Side-chain swaps in a minibinder against Csm2

The target was the CRISPR system Cms protein Csm2 from Anaeromassilibacillus.

Target sequence: MASDWKDALGGLIGKTPEEVARTQRQPAGQKASSGKEPPAFFSRDDYVDLADQCMQRLGRPSKNKWNKENEIKRNYGELTSSQMRNLFALVTRLYNRVTIGGEITPADIGSIKVRMVYDAGRKADVQSFLQESGLLRGLDFIGTDKGRFLRYARYMEALVAYHYYYTDKKD

Starting binder sequence: MPSPRRRIARKAIKWIKSRARLERELEAEGDEELIYVLPSSLLEELFEAEEREERAEEEEERER

Predicted starting complex, target first:
């Protein structure tokens, strides 16, 4: 079950008190799900393949093919190479700190989340990327755990590499 | 022929896959602490290659 924080906020606005109460209460007989499962890339050994699959789903196929490789290039709209670089930069300083034995604080993760939410609010293609990849929701599962943060960063690194690989960049 | 950018991205992906394999091997051997010291990224090489292409394009325009 994907988390849609914008719809959750919008759903509360404009509803009657009865509607709000009903949506917060789960009827008997329905499977209650919190949607609190970590994104799969945290636990899967094949998380690099998950990144590949994510970027293939996100990109719109281009009619341009590379002659000798017969590969279909993809269009990512406003999710440009520069935008990907800027998003990855949000995690690289903390990543480097962890690899030399430094610690993670909740504020470190909170800072990344605030900036990602801001970028997602400005560009729909960034929002789609952060939602489809699980990167935005994934921040809620890191806490101060260095192992989870390293996996998060390495998964994001793979996403960036596949974006560079697939994108249909003009001259 | 693939663009230089795509070739560099392919090299980075190959390296990332190799690192992921090493992570699994270290975990299986009980050496999970060594996973933290594995090199972070080759994406800087990708970014530098893109910057060199941009710089070369600027020089070409100036020399026209």
């Amino acid at each position: 079950m994907a988390s849609d924080w914008k719809d959750a906020l919008g759903g509360l606005i404009g509803k009657t008190p009865e509607e709000v109460a009903r949506t917060q209460r789960q009827p008997a007989g329905q499977k209650a799900s919190s949607g609190k499962e970590p994104p799969a890339f945290f636990s899967r050994d094949d998380y690099v393949d998950l990144a590949d699959q994510c970027m293939q789903r996100l990109g719109r196929p281009s009619k341009n093919k590379w002659n000798k490789e017969n590969e279909i290039k993809r269009n990512y709209g406003e999710l440009t190479s520069s935008q990907m670089r800027n998003l990855f930069a949000l995690v690289t300083r903390l990543y480097n700190r962890v690899t030399i034995g430094g610690e993670i604080t909740p504020a470190d993760i909170g800072s990344i989340k605030v900036r990602m939410v801001y970028d997602a609010g400005r560009k729909a293609d960034v929002q789609s990327f952060l939602q489809e990849s699980g990167l935005l929701r994934g921040l809620d599962f890191i806490g101060t755990d260095k192992g989870r943060f390293l996996r998060y960063a390495r998964y994001m690194e793979a996403l960036v590499a596949y974006h560079y690989y697939y994108t249909d960049k003009k001259d | 022929m693939p663009s230089p950018r795509r070739r560099i991205a392919r090299k980075a992906i190959k390296w990332i896959k190799s690192r992921a394999r090493l992570e699994r091997e270290l975990e299986a051997e009980g050496d999970e602490e060594l996973i933290y010291v594995l090199p972070s990224s080759l994406l800087e090489e990708l970014f530098e290659a893109e910057e060199r292409e941009e710089r070369a394009e600027e020089e070409e325009e100036r020399e026209r």

All structures and binding outcomes were computed, and none was measured.

1. Had R19D+S40F been adopted, binding would probably have been compromised, so the starting design was retained. Binder Arg19 had formed a salt bridge with target Glu157 while lying near Arg154; aspartate reversed this, pairing with Arg154 but facing the like charge of Glu157. In the binder's loop, Phe40 spread across target Phe88, Thr92 and their neighbours but lost the backbone hydrogen bond from Ser40 to Tyr95. Broader packing thus did not guarantee a better design.

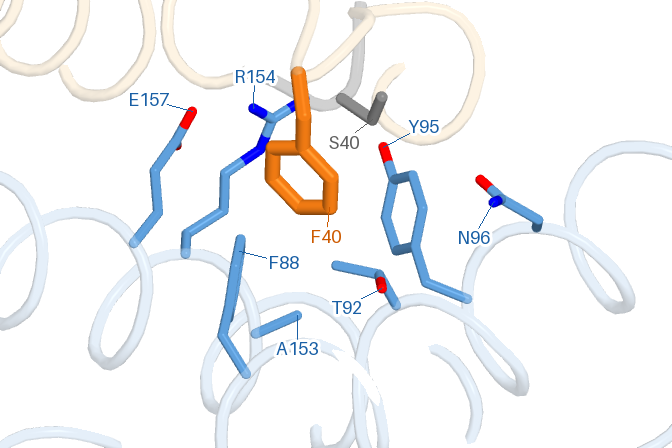
S40F, with the old side chain in gray, the new one in orange, and target residues including Phe88, Thr92 and Tyr95 in blue. Dashes in these pictures mark polar contacts in a single prediction; the text counts only contacts that most of the models share.

2. For the M1F+L46F variant, binding probably remained about the same, and the swaps were set aside. The binder's terminal Met1 had only grazed target Lys68, and phenylalanine found no lasting partner. On the binder's third helix, Phe46 rested against target Tyr164 as leucine had, apparently gaining little from its ring.

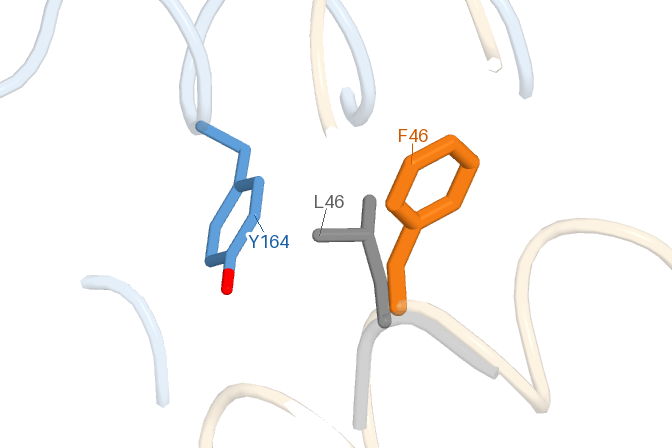
L46F beside target Tyr164.

3. The I13V+L46F variant showed reduced predicted binding and was dropped. On the binder's first helix, Val13 still met target Ala161, Tyr162 and Tyr165, but Phe46 left Tyr164, and binder Arg6 and Lys17 lost contacts with Tyr165 and Val48. Since L46F had been tolerated in the previous step, the likelier cause was that valine filled this hydrophobic site less fully than isoleucine.

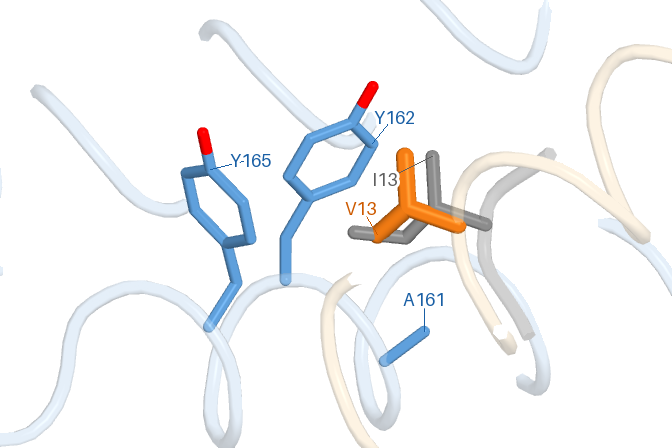
I13V among target Ala161, Tyr162 and Tyr165.

4. With R5K+R6Q, binding would probably have been essentially untouched, and neither swap was kept. Binder Lys5 stayed against target Tyr164 but lacked the arginine's contacts with Ser81 and Lys169. Binder Gln6 gave up a salt bridge to Glu71, hydrogen-bonded to Lys73 and preserved the bond to the Tyr165 backbone. A neutral polar residue therefore seemed adequate at position 6.

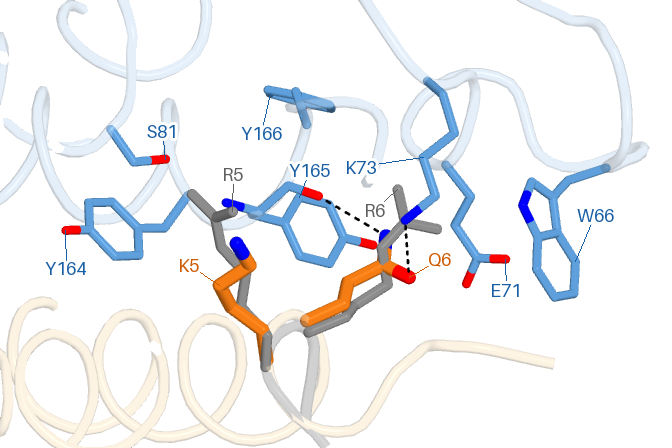
R5K and R6Q near target Glu71, Lys73, Ser81, Tyr164 and Tyr165.

5. For R10F+F47Y, binding probably persisted largely unchanged, so the starting design stood. Binder Phe10 kept the arginine's packing on target Tyr165 without its salt bridge to Glu71, again suggesting that pairing with this acid was dispensable. Binder Tyr47 remained against Arg85 and Val160, though it lost the phenylalanine's contacts with Phe88 and Tyr164.

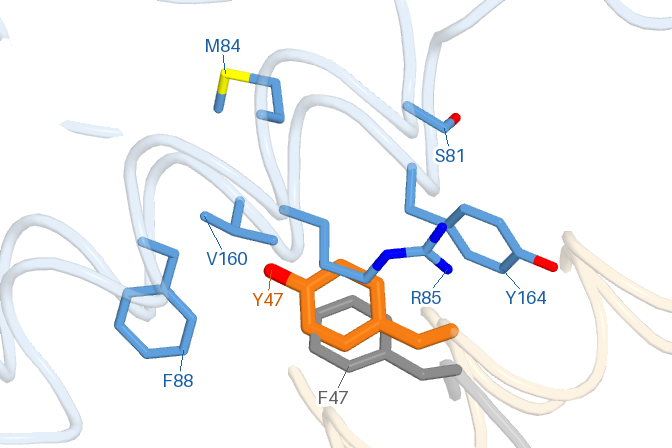
F47Y among target Arg85, Phe88, Val160 and Tyr164.

6. The I13N+E23F variant showed greatly reduced predicted binding and was discarded. It could not be placed reliably on the target, leaving only the old contacts to interpret. Asparagine brought a polar amide to the hydrophobic site of binder Ile13, while phenylalanine could supply neither the hydrogen bond from binder Glu23 to target Tyr47 nor its salt bridge to Arg154. Either change might have been responsible.

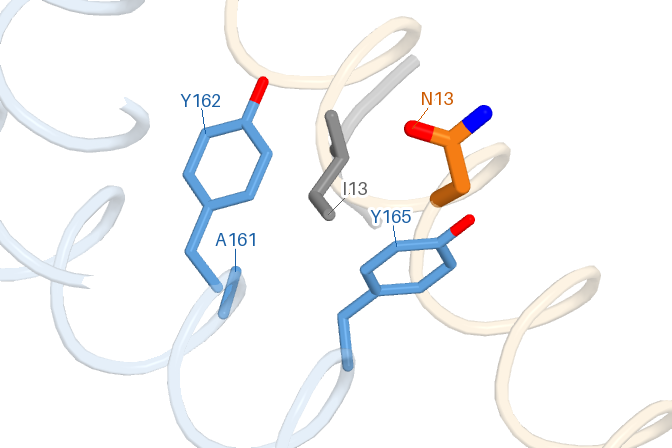
I13N laid onto the earlier design's pose, with target Ala161, Tyr162 and Tyr165.

7. Had R5A+Y36M been adopted, binding would probably have been little affected; the swaps were not carried forward. Binder Ala5 made no persistent contact, suggesting that the arginine had contributed little overall. On the binder's second helix, Met36 preserved the tyrosine's packing against target Lys146 and Leu150, though not Gly147, so a flexible hydrophobic chain seemed sufficient there.

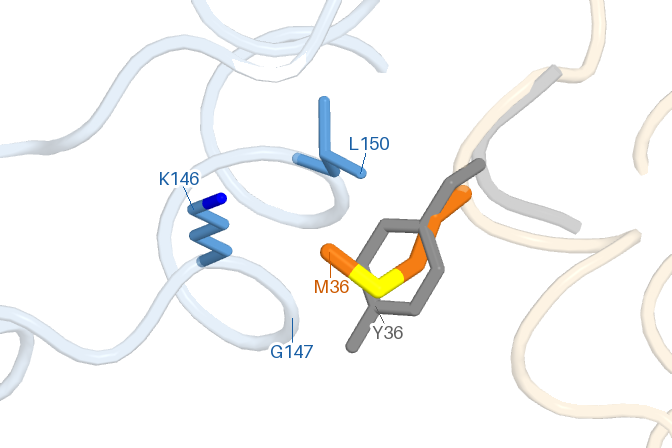
Y36M beside target Lys146, Gly147 and Leu150.

8. For P2V+L46F, binding probably stayed much as it was, and the starting design remained the best design so far. Neither proline nor valine at binder position 2 engaged the target steadily. Binder Phe46 lay against target Tyr164, as in step 2, again with no evident advantage over leucine.

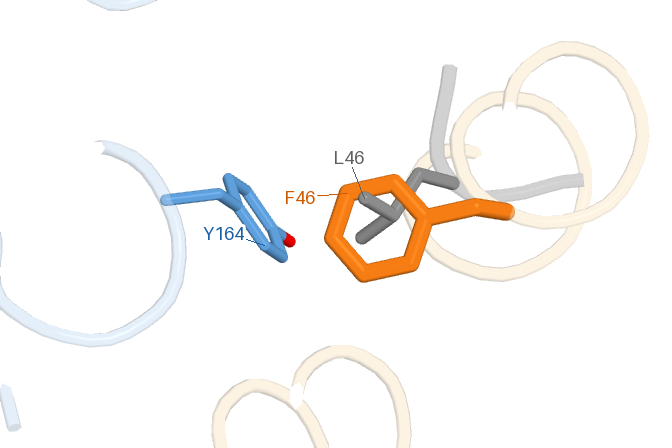
L46F next to target Tyr164.

9. The I13E+K17I variant showed a large loss of predicted binding and was rejected. No dependable binding arrangement emerged. Glutamate put a charge where binder Ile13 had packed against target Ala161, Tyr162 and Tyr165, and isoleucine replaced the binder lysine lying on Val48. The cost of burying a charge was a plausible explanation, consistent with the other swaps at position 13, although K17I could also have contributed.

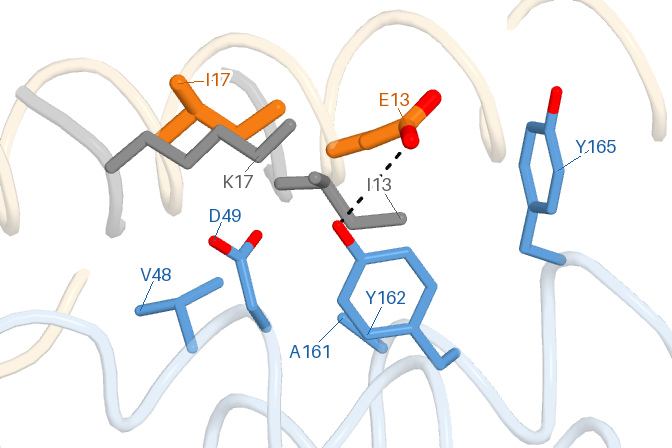
I13E and K17I with target Val48, Asp49, Ala161, Tyr162 and Tyr165.

10. With R6F+A20G, binding would probably have been severely compromised, and the pair was abandoned. Binder Phe6 still packed on target Tyr165 but lost the hydrogen bond to its backbone, which both arginine and glutamine had made, along with contacts to Glu71 and Lys73. Binder Gly20 scarcely reached target Tyr47, where alanine had rested, and glycine may also have destabilized the helix.

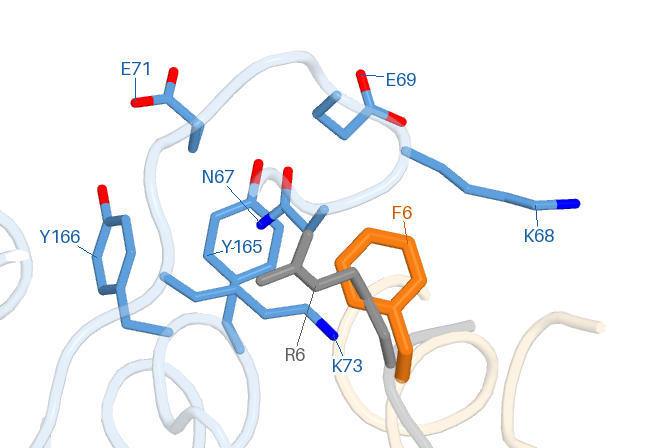
R6F near target Glu71, Lys73 and Tyr165.

11. For E23R+L46V, binding probably deteriorated, so neither swap was retained. Binder Arg23 forfeited the glutamate's interactions with target Tyr47 and Arg154 and brought a positive charge near Arg151. Binder Val46 still touched Tyr164, while the backbone hydrogen bond from binder Ile35 to Arg154 disappeared. Charge reversal beside this basic patch seemed the more likely cause.

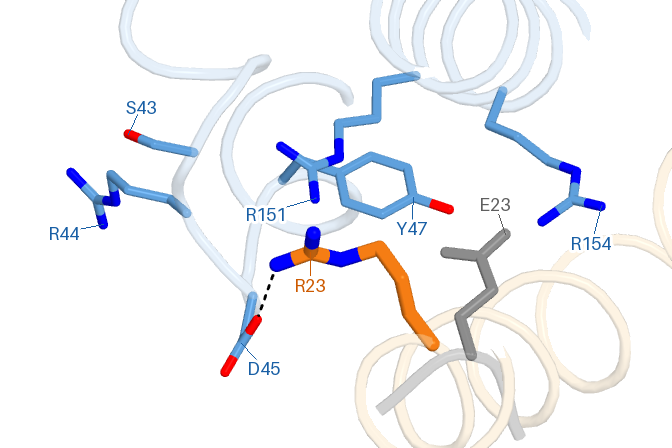
E23R near target Tyr47, Arg151 and Arg154.

12. The R19W+P39V variant showed sharply reduced predicted binding and was discarded. Its position on the target was uncertain. Tryptophan could not reproduce the salt bridge from binder Arg19 to target Glu157. Binder Pro39 had only brushed Tyr95 and Arg154, but its rigid ring may have shaped the loop whose neighbouring residues hydrogen-bonded to the target.

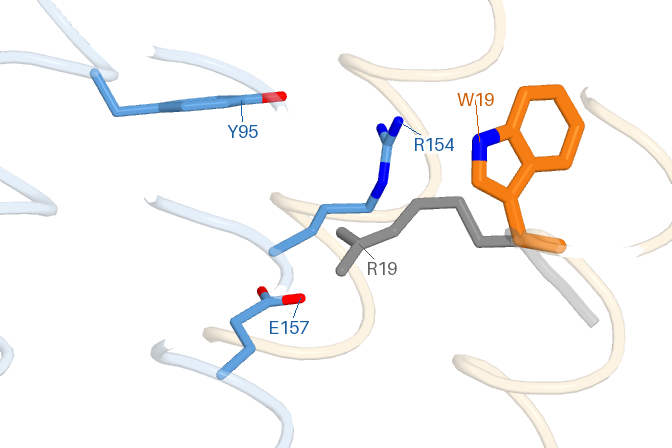
R19W with target Tyr95, Arg154 and Glu157.

13. Had S3G+A9E been adopted, binding would probably have been impaired, so the starting design was kept. Binder position 3 had no stable contact before or after. Binder Glu9 lay against target Tyr164 and Tyr165 as alanine had, but nearby binder Arg5 lost Ser81 and Tyr164. A larger, charged side chain may have fitted poorly against these rings.

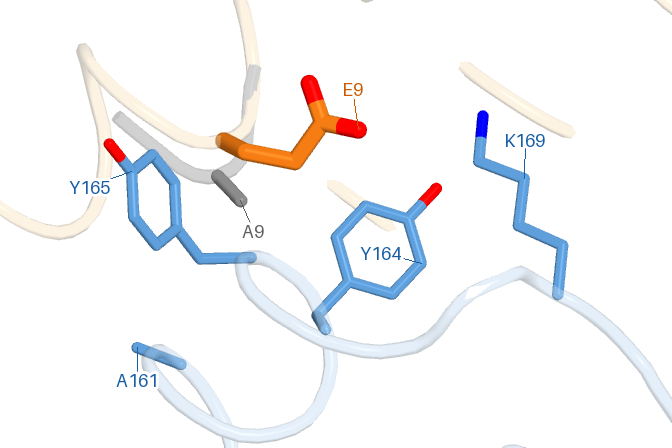
A9E beside target Tyr164 and Tyr165.

14. For R5V+R24A, binding probably improved, and this variant became the best design so far. Binder Val5 kept only the packing on target Tyr164, Ala24 lay against Asp45 as arginine had, and binder Glu51 gained a salt bridge to Arg85. Removing positive charge may have suited a surface rich in basic residues, but lysine and alanine at position 5 had brought no gain, and the contacts offered no clear explanation.

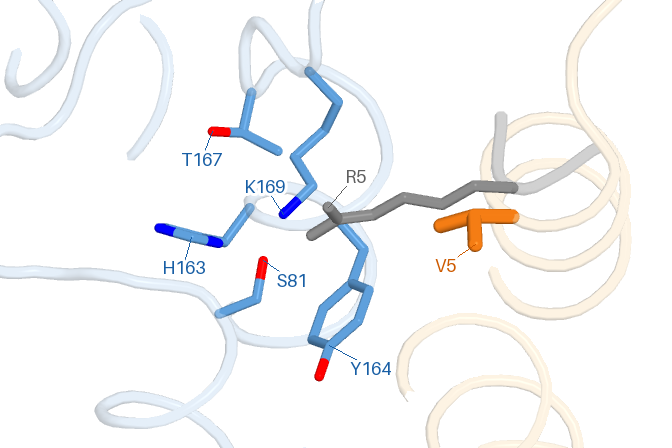
R5V near target Ser81, Tyr164 and Lys169.

15. The E27R+E50Y variant, built on that design, showed improved predicted binding and replaced it. Binder Glu27 had faced the like charge of target Asp45; arginine formed a salt bridge there, despite the nearby Arg151. Binder Tyr50 packed against Ser81, Tyr164 and Lys169, while binder Glu53 and Glu57 took over the pairing of Glu50 with Lys169. Better charge matching and added aromatic packing could each have helped.

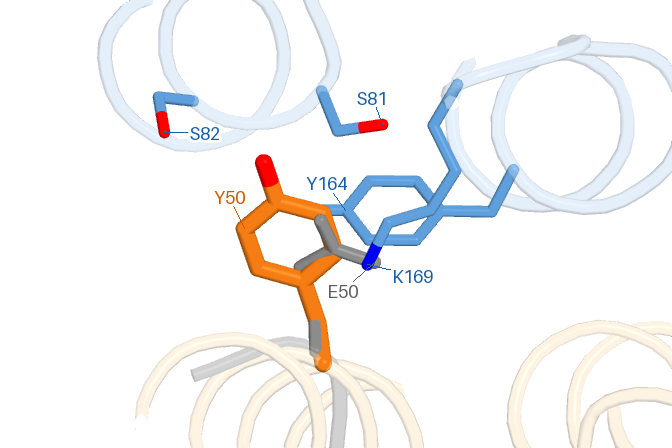
E50Y among target Ser81, Ser82, Tyr164 and Lys169.

16. With M1S+I16M added, binding would probably have been improved again, and both swaps were kept. Binder position 1 stayed clear of the target. Binder Met16 retained the isoleucine's contacts with target Val48, Glu157 and Ala158 and also reached Ala161, while binder Lys17 gained a salt bridge to Asp49. The longer, unbranched side chain was the likelier source of the gain, though it was not tested alone.

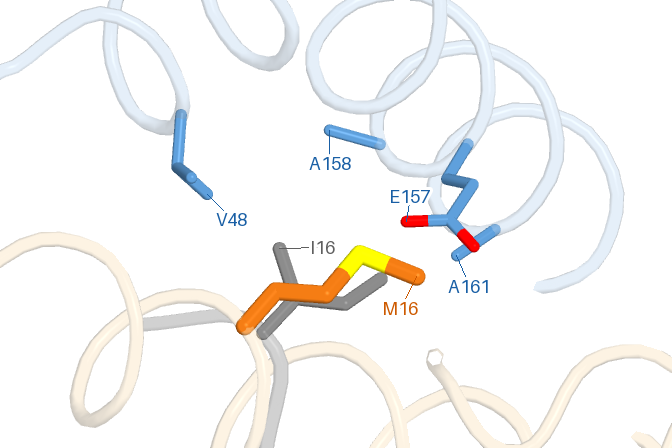
I16M among target Val48, Glu157, Ala158 and Ala161.

The best design overall carried M1S+R5V+I16M+R24A+E27R+E50Y. It had a confidently modelled interface and was predicted to bind far better than the starting design.

Final binder sequence: SPSPVRRIARKAIKWMKSRARLEAELRAEGDEELIYVLPSSLLEELFEAYEREERAEEEEERER

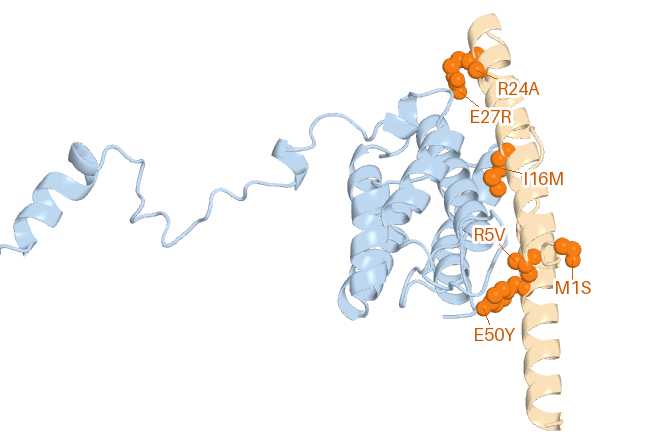
The final complex, with the target in pale blue, the binder in pale orange and the side chains that differ from the start as orange spheres.

Because swaps came in pairs, individual preferences remained inferences. The predictions favored a hydrophobic face on the binder's first helix: small Ala9 against target Tyr164 and Tyr165, Ile13 against Ala161, Tyr162 and Tyr165, Met16 between Val48 and Ala161, and Ala20 against Tyr47. On the binder's third helix, Leu43, Leu46, Phe47 and Tyr50 covered the surface around target Phe88, Val160 and Tyr164.

Around this core, the predictions favored matched charges: binder Lys17, Arg19 and Arg27 opposite target Asp49, Glu157 and Asp45, respectively, binder Glu23 opposite Arg154, and third-helix glutamates near Arg85 and Lys169. The binder's second helix and following loop supplied hydrogen bonds to target Arg154 and Glu157. Binder positions 5, 10, 36 and 46 tolerated some variety. The changes to avoid, judging from the pairs predicted to lose binding, were smaller or polar residues at 13, charge at 9, loss of the native charge at 19 or 23, phenylalanine at 6 or 40, glycine at 20 and replacement of Pro39.